A nanobody against the dITP/XTP pyrophosphatase of Cardinium

The starting design is a 118-residue nanobody (VHH) modelled against the dITP/XTP pyrophosphatase of Cardinium.

Target sequence: METIAFVTSNALKLQDVKAILEDNVAFKFIHYDIALPELQASPDEISMNKCVTAATILQGPVVVEDTSLSCPSLNGLPGPYIKTFLAHIGLEGVARLLVSFPDKTAEARSTFAYTAGPNQPVKLFTGSMHGKIIMPHATNGVAGMHWGYIFQPDGHAVCYASLDKTKKNKISHRYKALIQLKDYLINNNVKK

Starting design: QVQLVQSGGGLVQAGGSLRLSCAASVRNFSKLNLGWYRQAPGKQRELVADIDSDGRTNYADSGKGRFTISRDNAKNTVYLQMNRLKPEDTAVYYCHAADGTGDDDEAWGQGTQVTVSS

Predicted starting complex, target first:
């Protein structure tokens, strides 16, 4: 049984990710909550750097994950900085960045980075979900301040946050990246 | 999957008090943003109160001064103390958890009925 560190501060992400990755396989994920710097870079570079840093700290195999929201009208922005944008200008602020652009399309992207240990290559696994940016619904309640309230996936009439959990898991950028990572681990790290 | 299990609630006369509890089956509970929402028949779900990972609280006007949200990170539990209850407070109450780091992850409790008789 091989153990792999999953490094995240997101308590809700951990259980969903483990449920997918540990199903019917000979490896297990152990959670570590370690603050990893996210320096200004491309989404891929951020994921690679976090993965290297985590492997250096833990001295073993690690997985990290990053999410970005990219708009072609903004040349890929906010990209990996979506959380910072939301924190500073809110849901409506982010949606209003696109008001002058006819093209409201966006891509939600999840990137998992894996390495077998320090000084080992980093492998990236990416999944995408396409949709468009919409204005947030004006309500008295705030369920959360995340991009899912302003992102409408292609083929759906409501924002991502309004889809139930089961439907989210089937179309999500995270799920698409996770199945690639799982396949890689099965075929390349559990060698007989 | 993360589960939010609610307890408390029930029938109470106007002017009375209830305490709602919501326990989470999750690691790093202290990193979560937590909240209570309610939904009366025929109305949209609305915020009652929330509390972030730093302990900062926010209250909707409908319950401000009467309701108190709190969290116990050692027990993975969030509470809503409701005092001086009014018939208008009758609703199904839901606890909510969201990732405090800004990811799109969230969870909802099963709901509990609060009924305030006049």
């Amino acid at each position: 049984m091989e153990t792999i560190a999953f490094v995240t501060s997101n308590a809700l992400k951990l259980q969903d990710v483990k449920a997918i990755l540990e199903d019917n396989v000979a490896f297990k994920f152990i959670h570590y909550d370690i603050a990893l710097p996210e320096l200004q870079a491309s989404p891929d570079e951020i994921s690679m750097n976090k993965c290297v840093t985590a492997a250096t700290i833990l001295q073993g195999p690690v997985v990290v994950e990053d999410t970005s929201l990219s708009c072609p009208s903004l040349n890929g922005l906010p990209g990996p900085y979506i959380k910072t944008f939301l924190a500073h200008i809110g849901l409506e602020g982010v949606a209003r960045l696109l008001v002058s652009f006819p093209d409201k399309t966006a891509e939600a992207r999840s990137t998992f980075a894996y390495t077998a240990g320090p000084n080992q290559p980093v492998k990236l696994f990416t999944g995408s979900m396409h949709g468009k940016i919409i204005m947030p619904h004006a309500t008295n309640g705030v369920a959360g301040m995340h991009w899912g309230y302003i992102f409408q996936p292609d083929g759906h009439a409501v924002c991502y946050a309004s889809l139930d959990k089961t439907k989210k898991n089937k179309i999500s950028h995270r799920y698409k990246a996770l199945i690639q990572l799982k396949d890689y681990l099965i075929n390349n790290n559990v060698k007989k | 999957q993360v589960q939010l299990v609610q307890s408390g609630g029930g029938l109470v006369q106007a002017g009375g008090s209830l305490r709602l509890s919501c326990a989470a089956s999750v690691r790093n509970f202290s990193k979560l943003n937590l909240g209570w929402y309610r939904q009366a028949p025929g109305k949209q779900r609305e915020l009652v109160a929330d509390i972030d990972s730093d302990g900062r609280t926010n209250y909707a006007d409908s319950g401000k001064g009467r309701f108190t949200i709190s969290r116990d990170n050692a027990k993975n539990t969030v509470y809503l103390q409701m005092n001086r209850l009014k018939p208008e407070d009758t609703a199904v109450y839901y606890c909510h958890a969201a990732d405090g780091t800004g990811d799109d992850d969230e969870a909802w409790g099963q709901g509990t009925q609060v009924t305030v008789s006049s």

Every structure and outcome here comes from computation rather than measurement. Residues are numbered sequentially along each chain, not by an antibody scheme.

The binder presents an acidic CDR3 to a basic patch: its Asp103 forms salt bridges with target Lys13 and Lys83, and its Asp105 with target Arg174. Binder Asp104 and Glu106 meet the target around His146. In CDR1, Asn28 and Lys31 engage target Asp33, while binder Val2 and Leu32 rest against target Leu12. Each design is compared with the parent, the best design so far.

1. Binding-wise, the Lys31→Val/Ala97→Ser/Asp105→Glu variant is predicted to be severely impaired. In the parent, binder Lys31 pairs with target Asp33, binder Asp105 engages target Asn10 and Arg174, and binder Ala97 only grazes target Leu12. Valine cannot keep a salt bridge, and the longer glutamate may misplace its charge. The variant cannot be placed reliably on the target, however, so these remain guesses. The parent stays.

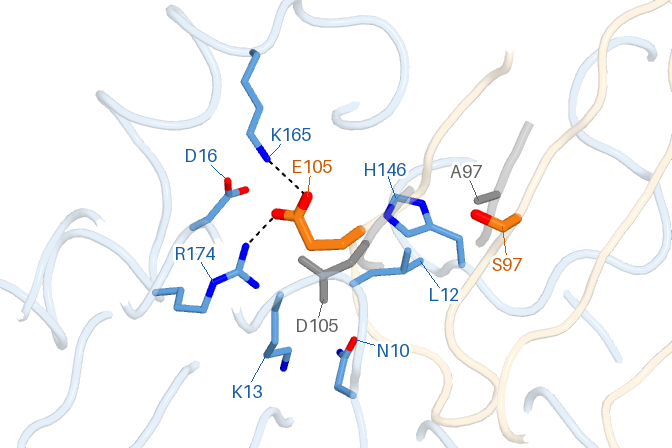
Asp105→Glu and Ala97→Ser, with old side chains in gray, new ones in orange, and target residues including Asn10, Leu12, Lys13 and Arg174 in blue. Throughout, dashed lines are the polar contacts of just the one model drawn; the description keeps to bonds found in a majority of the models.

2. With Asn28→Asp/Thr101→Asn/Asp103→Ser, the binder is predicted to perform like the parent. Binder Asp28 replaces a hydrogen bond to target Asp33 with a nearby like charge. Binder Ser103 still bonds to target Asn10 but gives up the salt bridges. New hydrogen bonds may compensate, from binder Asn101 to target Ser9 and from binder Asp50 to the target backbone at Val142 and Ala143. The edits are not kept.

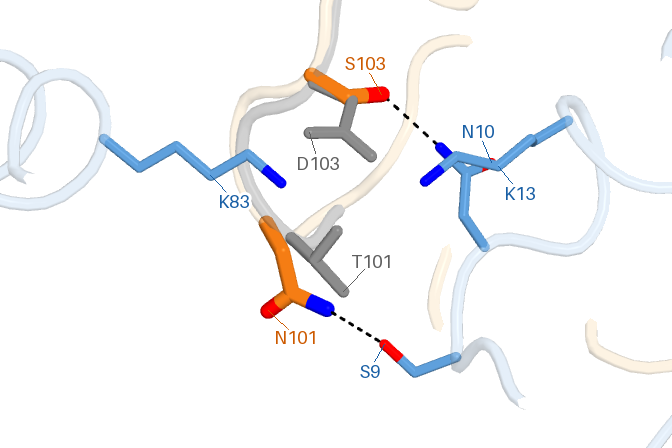
Asp103→Ser and Thr101→Asn beside target Ser9, Asn10, Lys13 and Lys83.

3. The Arg27→Trp variant's engagement with the target is predicted to intensify. Arginine at this CDR1 position hardly reaches the target, whereas tryptophan lies against target Ser9, Ala11, Leu14, His31 and Asp33. The broad ring probably covers this partly nonpolar surface better than a flexible, charged chain can. As the only edit, Trp27 earns the credit, and this design becomes the parent.

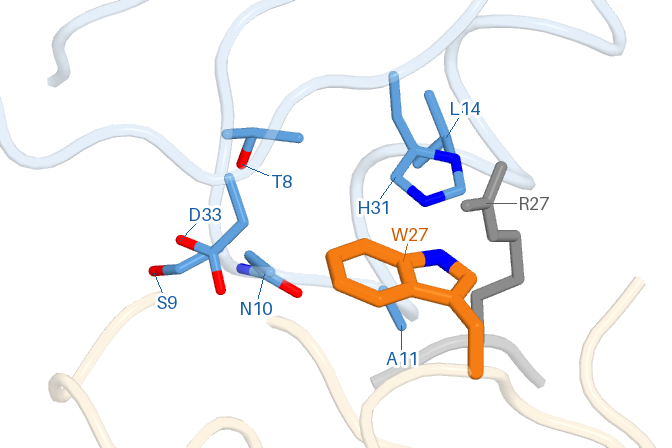
Arg27→Trp among target Ser9, Ala11, Leu14, His31 and Asp33.

4. For Asn28→Gly/Thr101→Asp/Asp104→Pro, predicted affinity improves. In CDR3, Thr101 offers a hydrogen bond to target Lys83; Asp101 instead rests against that lysine, bonds to target Asn10 and forms a salt bridge with target Lys13. Binder Pro104 sacrifices a salt bridge to target Arg174, but adds target Tyr160 to its contacts with His146 and Trp147, an aromatic setting that plausibly suits its ring. Binder Gly28 loses a bond to the backbone of target Ser9. The contributions cannot be separated, and all three edits carry forward.

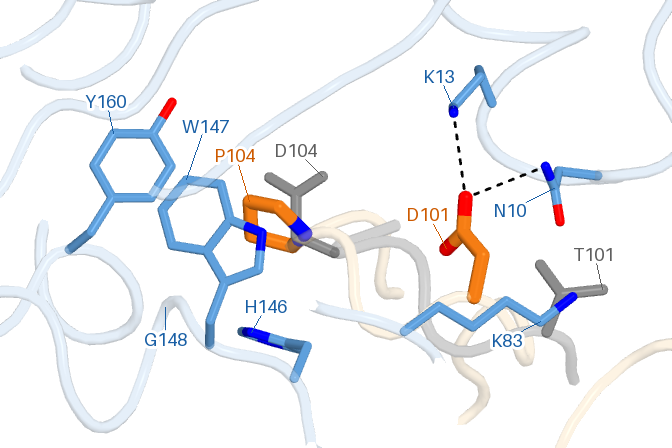
Asp104→Pro and Thr101→Asp with target Asn10, Lys13, Lys83, His146, Trp147 and Tyr160.

5. Once Asp103→Leu is introduced, the modelled interaction weakens. In this parent, binder Asp103 pairs with target Lys13 and hydrogen-bonds to target Thr67 and Trp147. Leucine merely leans on Thr67, and binder Asp101 also loses its bridge to Lys13. These polar contacts seem worth more than relief from the like charge of nearby target Glu65. The aspartate stays.

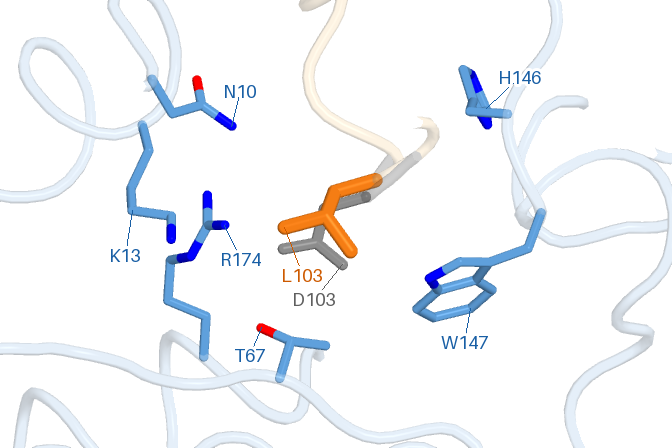
Asp103→Leu near target Asn10, Lys13, Thr67 and Trp147.

6. Predicted binding of the Val26→Tyr/Asn58→Lys variant is impaired. In CDR1, Tyr26 exchanges valine's contact with target Gln15 for Ala11 and Leu12. In CDR2, Asn58 brushes target Val142, while Lys58 finds no lasting partner. Binder Asn33 and Asp50 both lose hydrogen bonds to the backbone of target Ala143, suggesting a looser hold on that loop, though either edit could be responsible. Neither is kept.

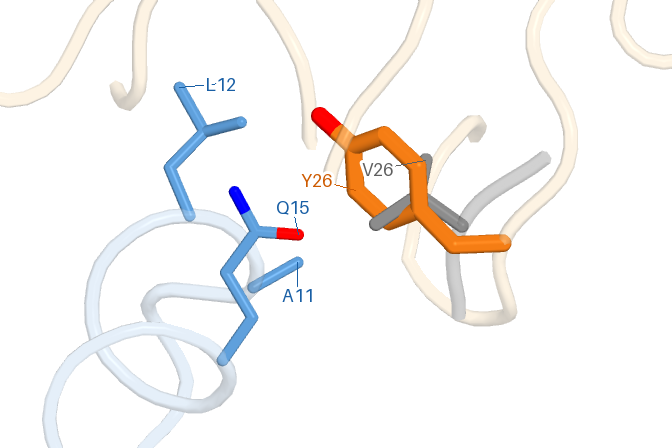
Val26→Tyr beside target Ala11, Leu12 and Gln15.

7. With Asn58→Val/Asp103→Ile, the binder is predicted to underperform the parent by a wide margin. Binder Val58 settles against target Val142, but Ile103, like leucine, touches target Thr67 without any of aspartate's polar bonds. Binder Asp99 also loses its bonds to the backbone of target Ala11 and Leu12, as does binder Asn33 with target Ala143. A nonpolar residue at 103 is again suspect, although the larger drop cannot be assigned to it alone. The parent stands.

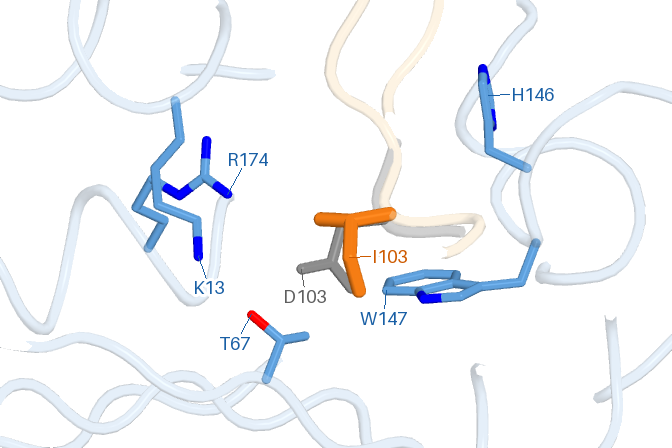
Asp103→Ile with target Lys13, Thr67, Trp147 and Arg174.

8. For Ala98→Ile/Pro104→Ile/Glu106→Asp, computed affinity worsens. All three sit in CDR3. Ile98 contacts target Met145 and His146 where alanine meets Gly144, and Ile104 stays against target Trp147 and Tyr160. Asp106 still touches target His146 but lacks glutamate's hydrogen bonds to it and to Tyr149, perhaps because it is too short. Binder Asp50 and Asp99 also lose bonds to the target backbone. The edits are dropped.

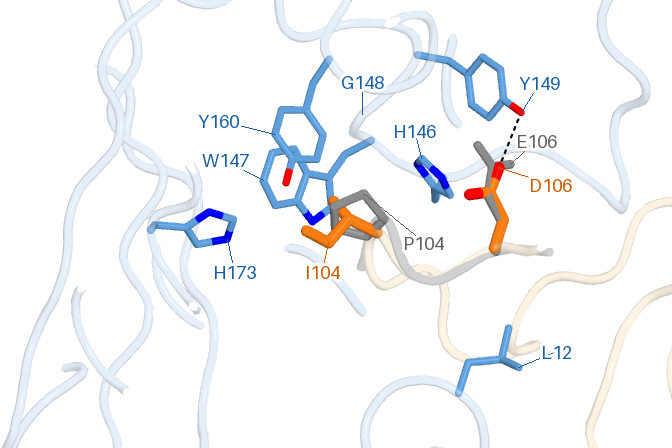
Pro104→Ile and Glu106→Asp near target His146, Trp147, Tyr149 and Tyr160.

9. Once Asp54→Asn/Ala98→Thr is introduced, the predicted interaction strengthens. Binder Thr98 keeps alanine's contact with target Gly144 and adds a hydrogen bond to the backbone of target Ala143, although binder Asp103 loses its bond to target Thr67. Position 54, in CDR2, makes no stable contact before or after. The new hydroxyl is the likelier explanation, but removing a charge at 54 may also matter. This design becomes the parent.

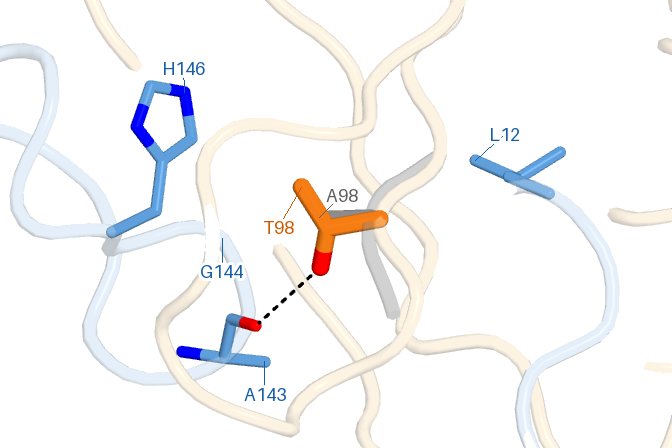
Ala98→Thr beside target Leu12, Ala143, Gly144 and His146.

10. Binding-wise, the Leu32→Val/Asn58→Ser variant is expected to be impaired. Binder Val32 still meets target Leu12, and Ser58 turns a glancing contact into a hydrogen bond with the backbone of target Val142. Binder Thr98 no longer rests on target Gly144, but overall the contacts do not explain the decline well. The parent is retained.

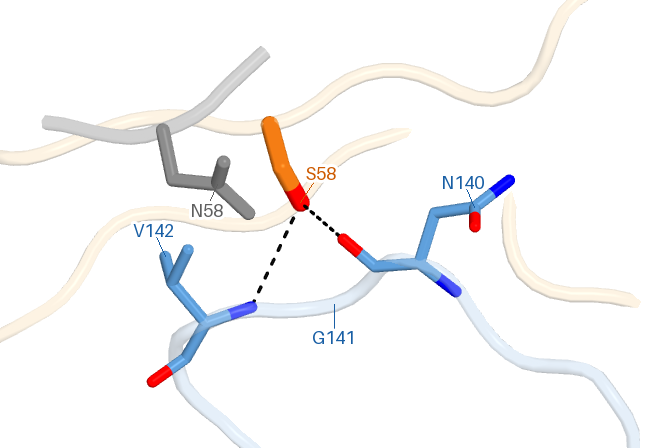
Asn58→Ser next to target Asn140, Gly141 and Val142.

11. With Gly28→Pro/Asn33→Trp, the binder is predicted to fall far short of the parent. Both edits lie in CDR1. Pro28, like glycine, scarcely contacts the target, yet neighbouring Trp27 comes away from target Ala11 and Leu14. Binder Trp33 reaches target Met145, but the bonds from binder positions 33 and 50 to the backbone of target Ala143 disappear. Proline may distort the binder's loop, tryptophan may crowd the target's, or both. Neither edit carries forward.

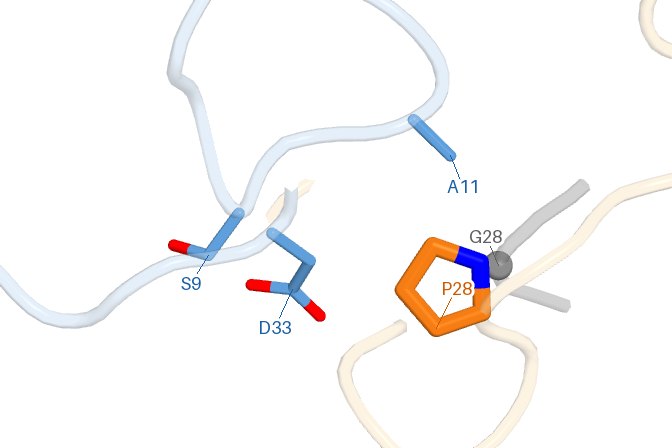
Gly28→Pro near target Ser9, Ala11 and Asp33.

12. The Lys31→Ser/Thr98→Val/Asp101→Ser variant's engagement is predicted to fade. Binder Ser31 forfeits the salt bridge to target Asp33, and Ser101 forfeits the bridge to target Lys13 and the bond to target Asn10. Binder Val98 has threonine's shape and still meets target Gly144, but has no hydroxyl for target Ala143. Binder Asp99 loses backbone partners too. Any of these losses could contribute, and the parent stays.

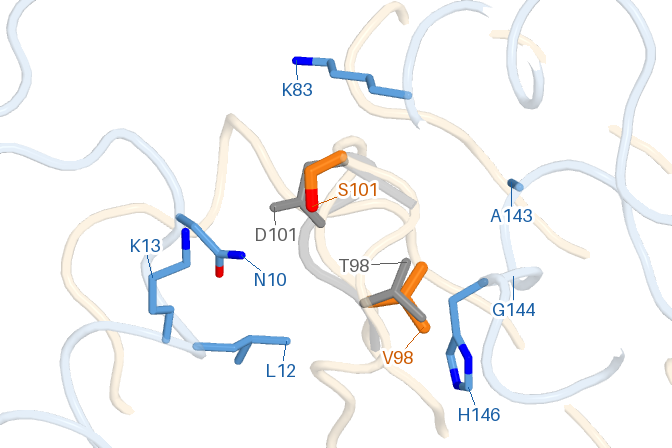
Thr98→Val and Asp101→Ser with target Asn10, Lys13, Lys83, Ala143 and Gly144.

13. For Asp50→Glu/Asp101→Trp/Gly102→Asn, predicted affinity worsens. Binder Glu50 keeps its bonds to the target backbone and extends them to Gly144, while binder Asn102 gains contact with target Lys83. Binder Trp101, however, leaves target Asn10, Lys13 and Lys83 for Ala143 and Trp147. Binder Asp103 and Glu106 lose their respective bonds to target Trp147 and His146, suggesting that CDR3 rearranges to fit the added bulk. The edits are set aside.

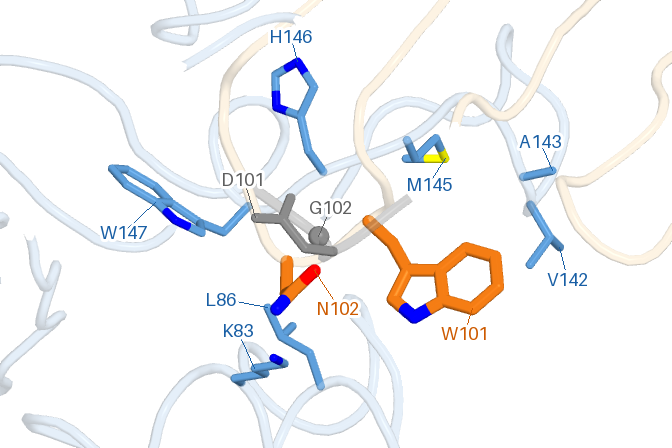
Asp101→Trp and Gly102→Asn, with the old binder overlaid on the new pose, near target Lys83, Ala143, His146 and Trp147.

14. Once Asp99→Trp/Ala107→Ile is introduced, the modelled interaction persists at about the same strength. Binder Asp99 bonds to the backbone of target Ala11, Leu12 and Lys13, at the start of a helix, where a carboxylate is typically at home. Trp99 instead bonds to the backbone of target Ser9 and covers Asn10, Ala11 and Leu12, so added surface may offset the lost bonds. Binder position 107 only skims target Leu12 either way. The parent is kept.

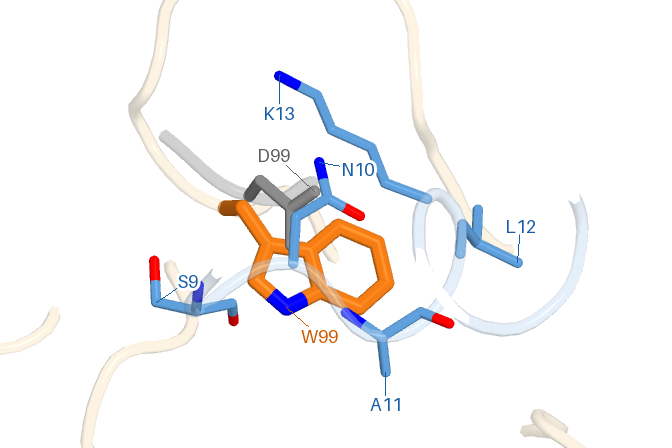
Asp99→Trp against target Ser9, Asn10, Ala11, Leu12 and Lys13.

15. Predicted binding of the Asp103→Leu variant, now made on the parent carrying Asn54 and Thr98, is impaired. Leucine contacts target Thr67 and Lys83, but cannot replace the salt bridge to target Lys13 or the hydrogen bond to target Trp147. Binder Asp99 also loses its bond to the Lys13 backbone. The same result on two parents supports a preference for polarity here, and Asp103 remains.

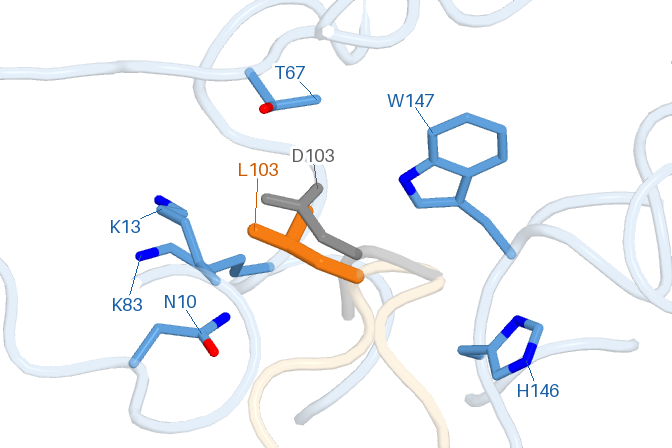
Asp103→Leu among target Lys13, Thr67, Lys83 and Trp147.

The best design overall is design 9, which carries Arg27→Trp/Asn28→Gly/Asp54→Asn/Ala98→Thr/Thr101→Asp/Asp104→Pro. It is predicted to bind far better than the starting design, and its interface is modelled with confidence.

Final design: QVQLVQSGGGLVQAGGSLRLSCAASVWGFSKLNLGWYRQAPGKQRELVADIDSNGRTNYADSGKGRFTISRDNAKNTVYLQMNRLKPEDTAVYYCHATDGDGDPDEAWGQGTQVTVSS

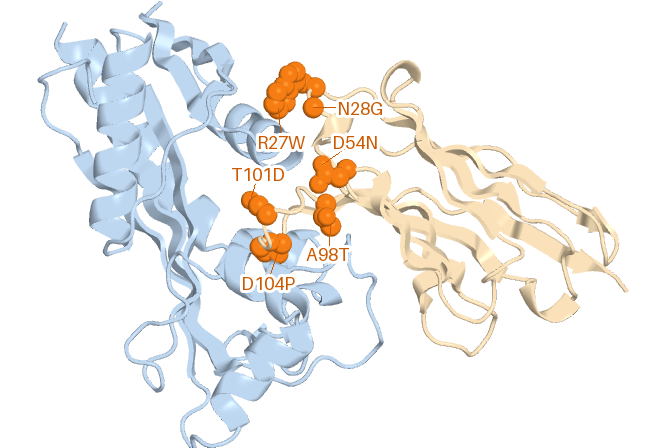
The whole final complex, with the target in pale blue, the binder in pale orange and side chains that differ from the start as orange spheres.

The predictions favor an acidic CDR3 facing the target's basic residues: binder Asp101 and Asp103 pair with target Lys13, Asp105 with target Arg174, and Glu106 with target Lys168. They also favor rings at two sites, with binder Trp27 over target Ala11, Leu14 and His31, and binder Pro104 against target His146, Trp147 and Tyr160. Only the tryptophan's benefit is shown in isolation. Along the target loop at Val142 to Gly144, the favored design uses small polar side chains that bond to backbone, namely binder Asn33, Asp50 and Thr98.

The clearest thing to avoid is a nonpolar side chain at binder position 103, where serine is tolerated in one early combination but leucine and isoleucine designs fare worse. Less certainly, since the edits come in groups, the predictions disfavor removing the charge of binder Lys31 or Asp101, shortening Glu106, replacing Asn58, or combining Pro28 with Trp33. Added bulk can break even, as at binder position 99, but the predictions generally favor new packing that leaves the polar network intact.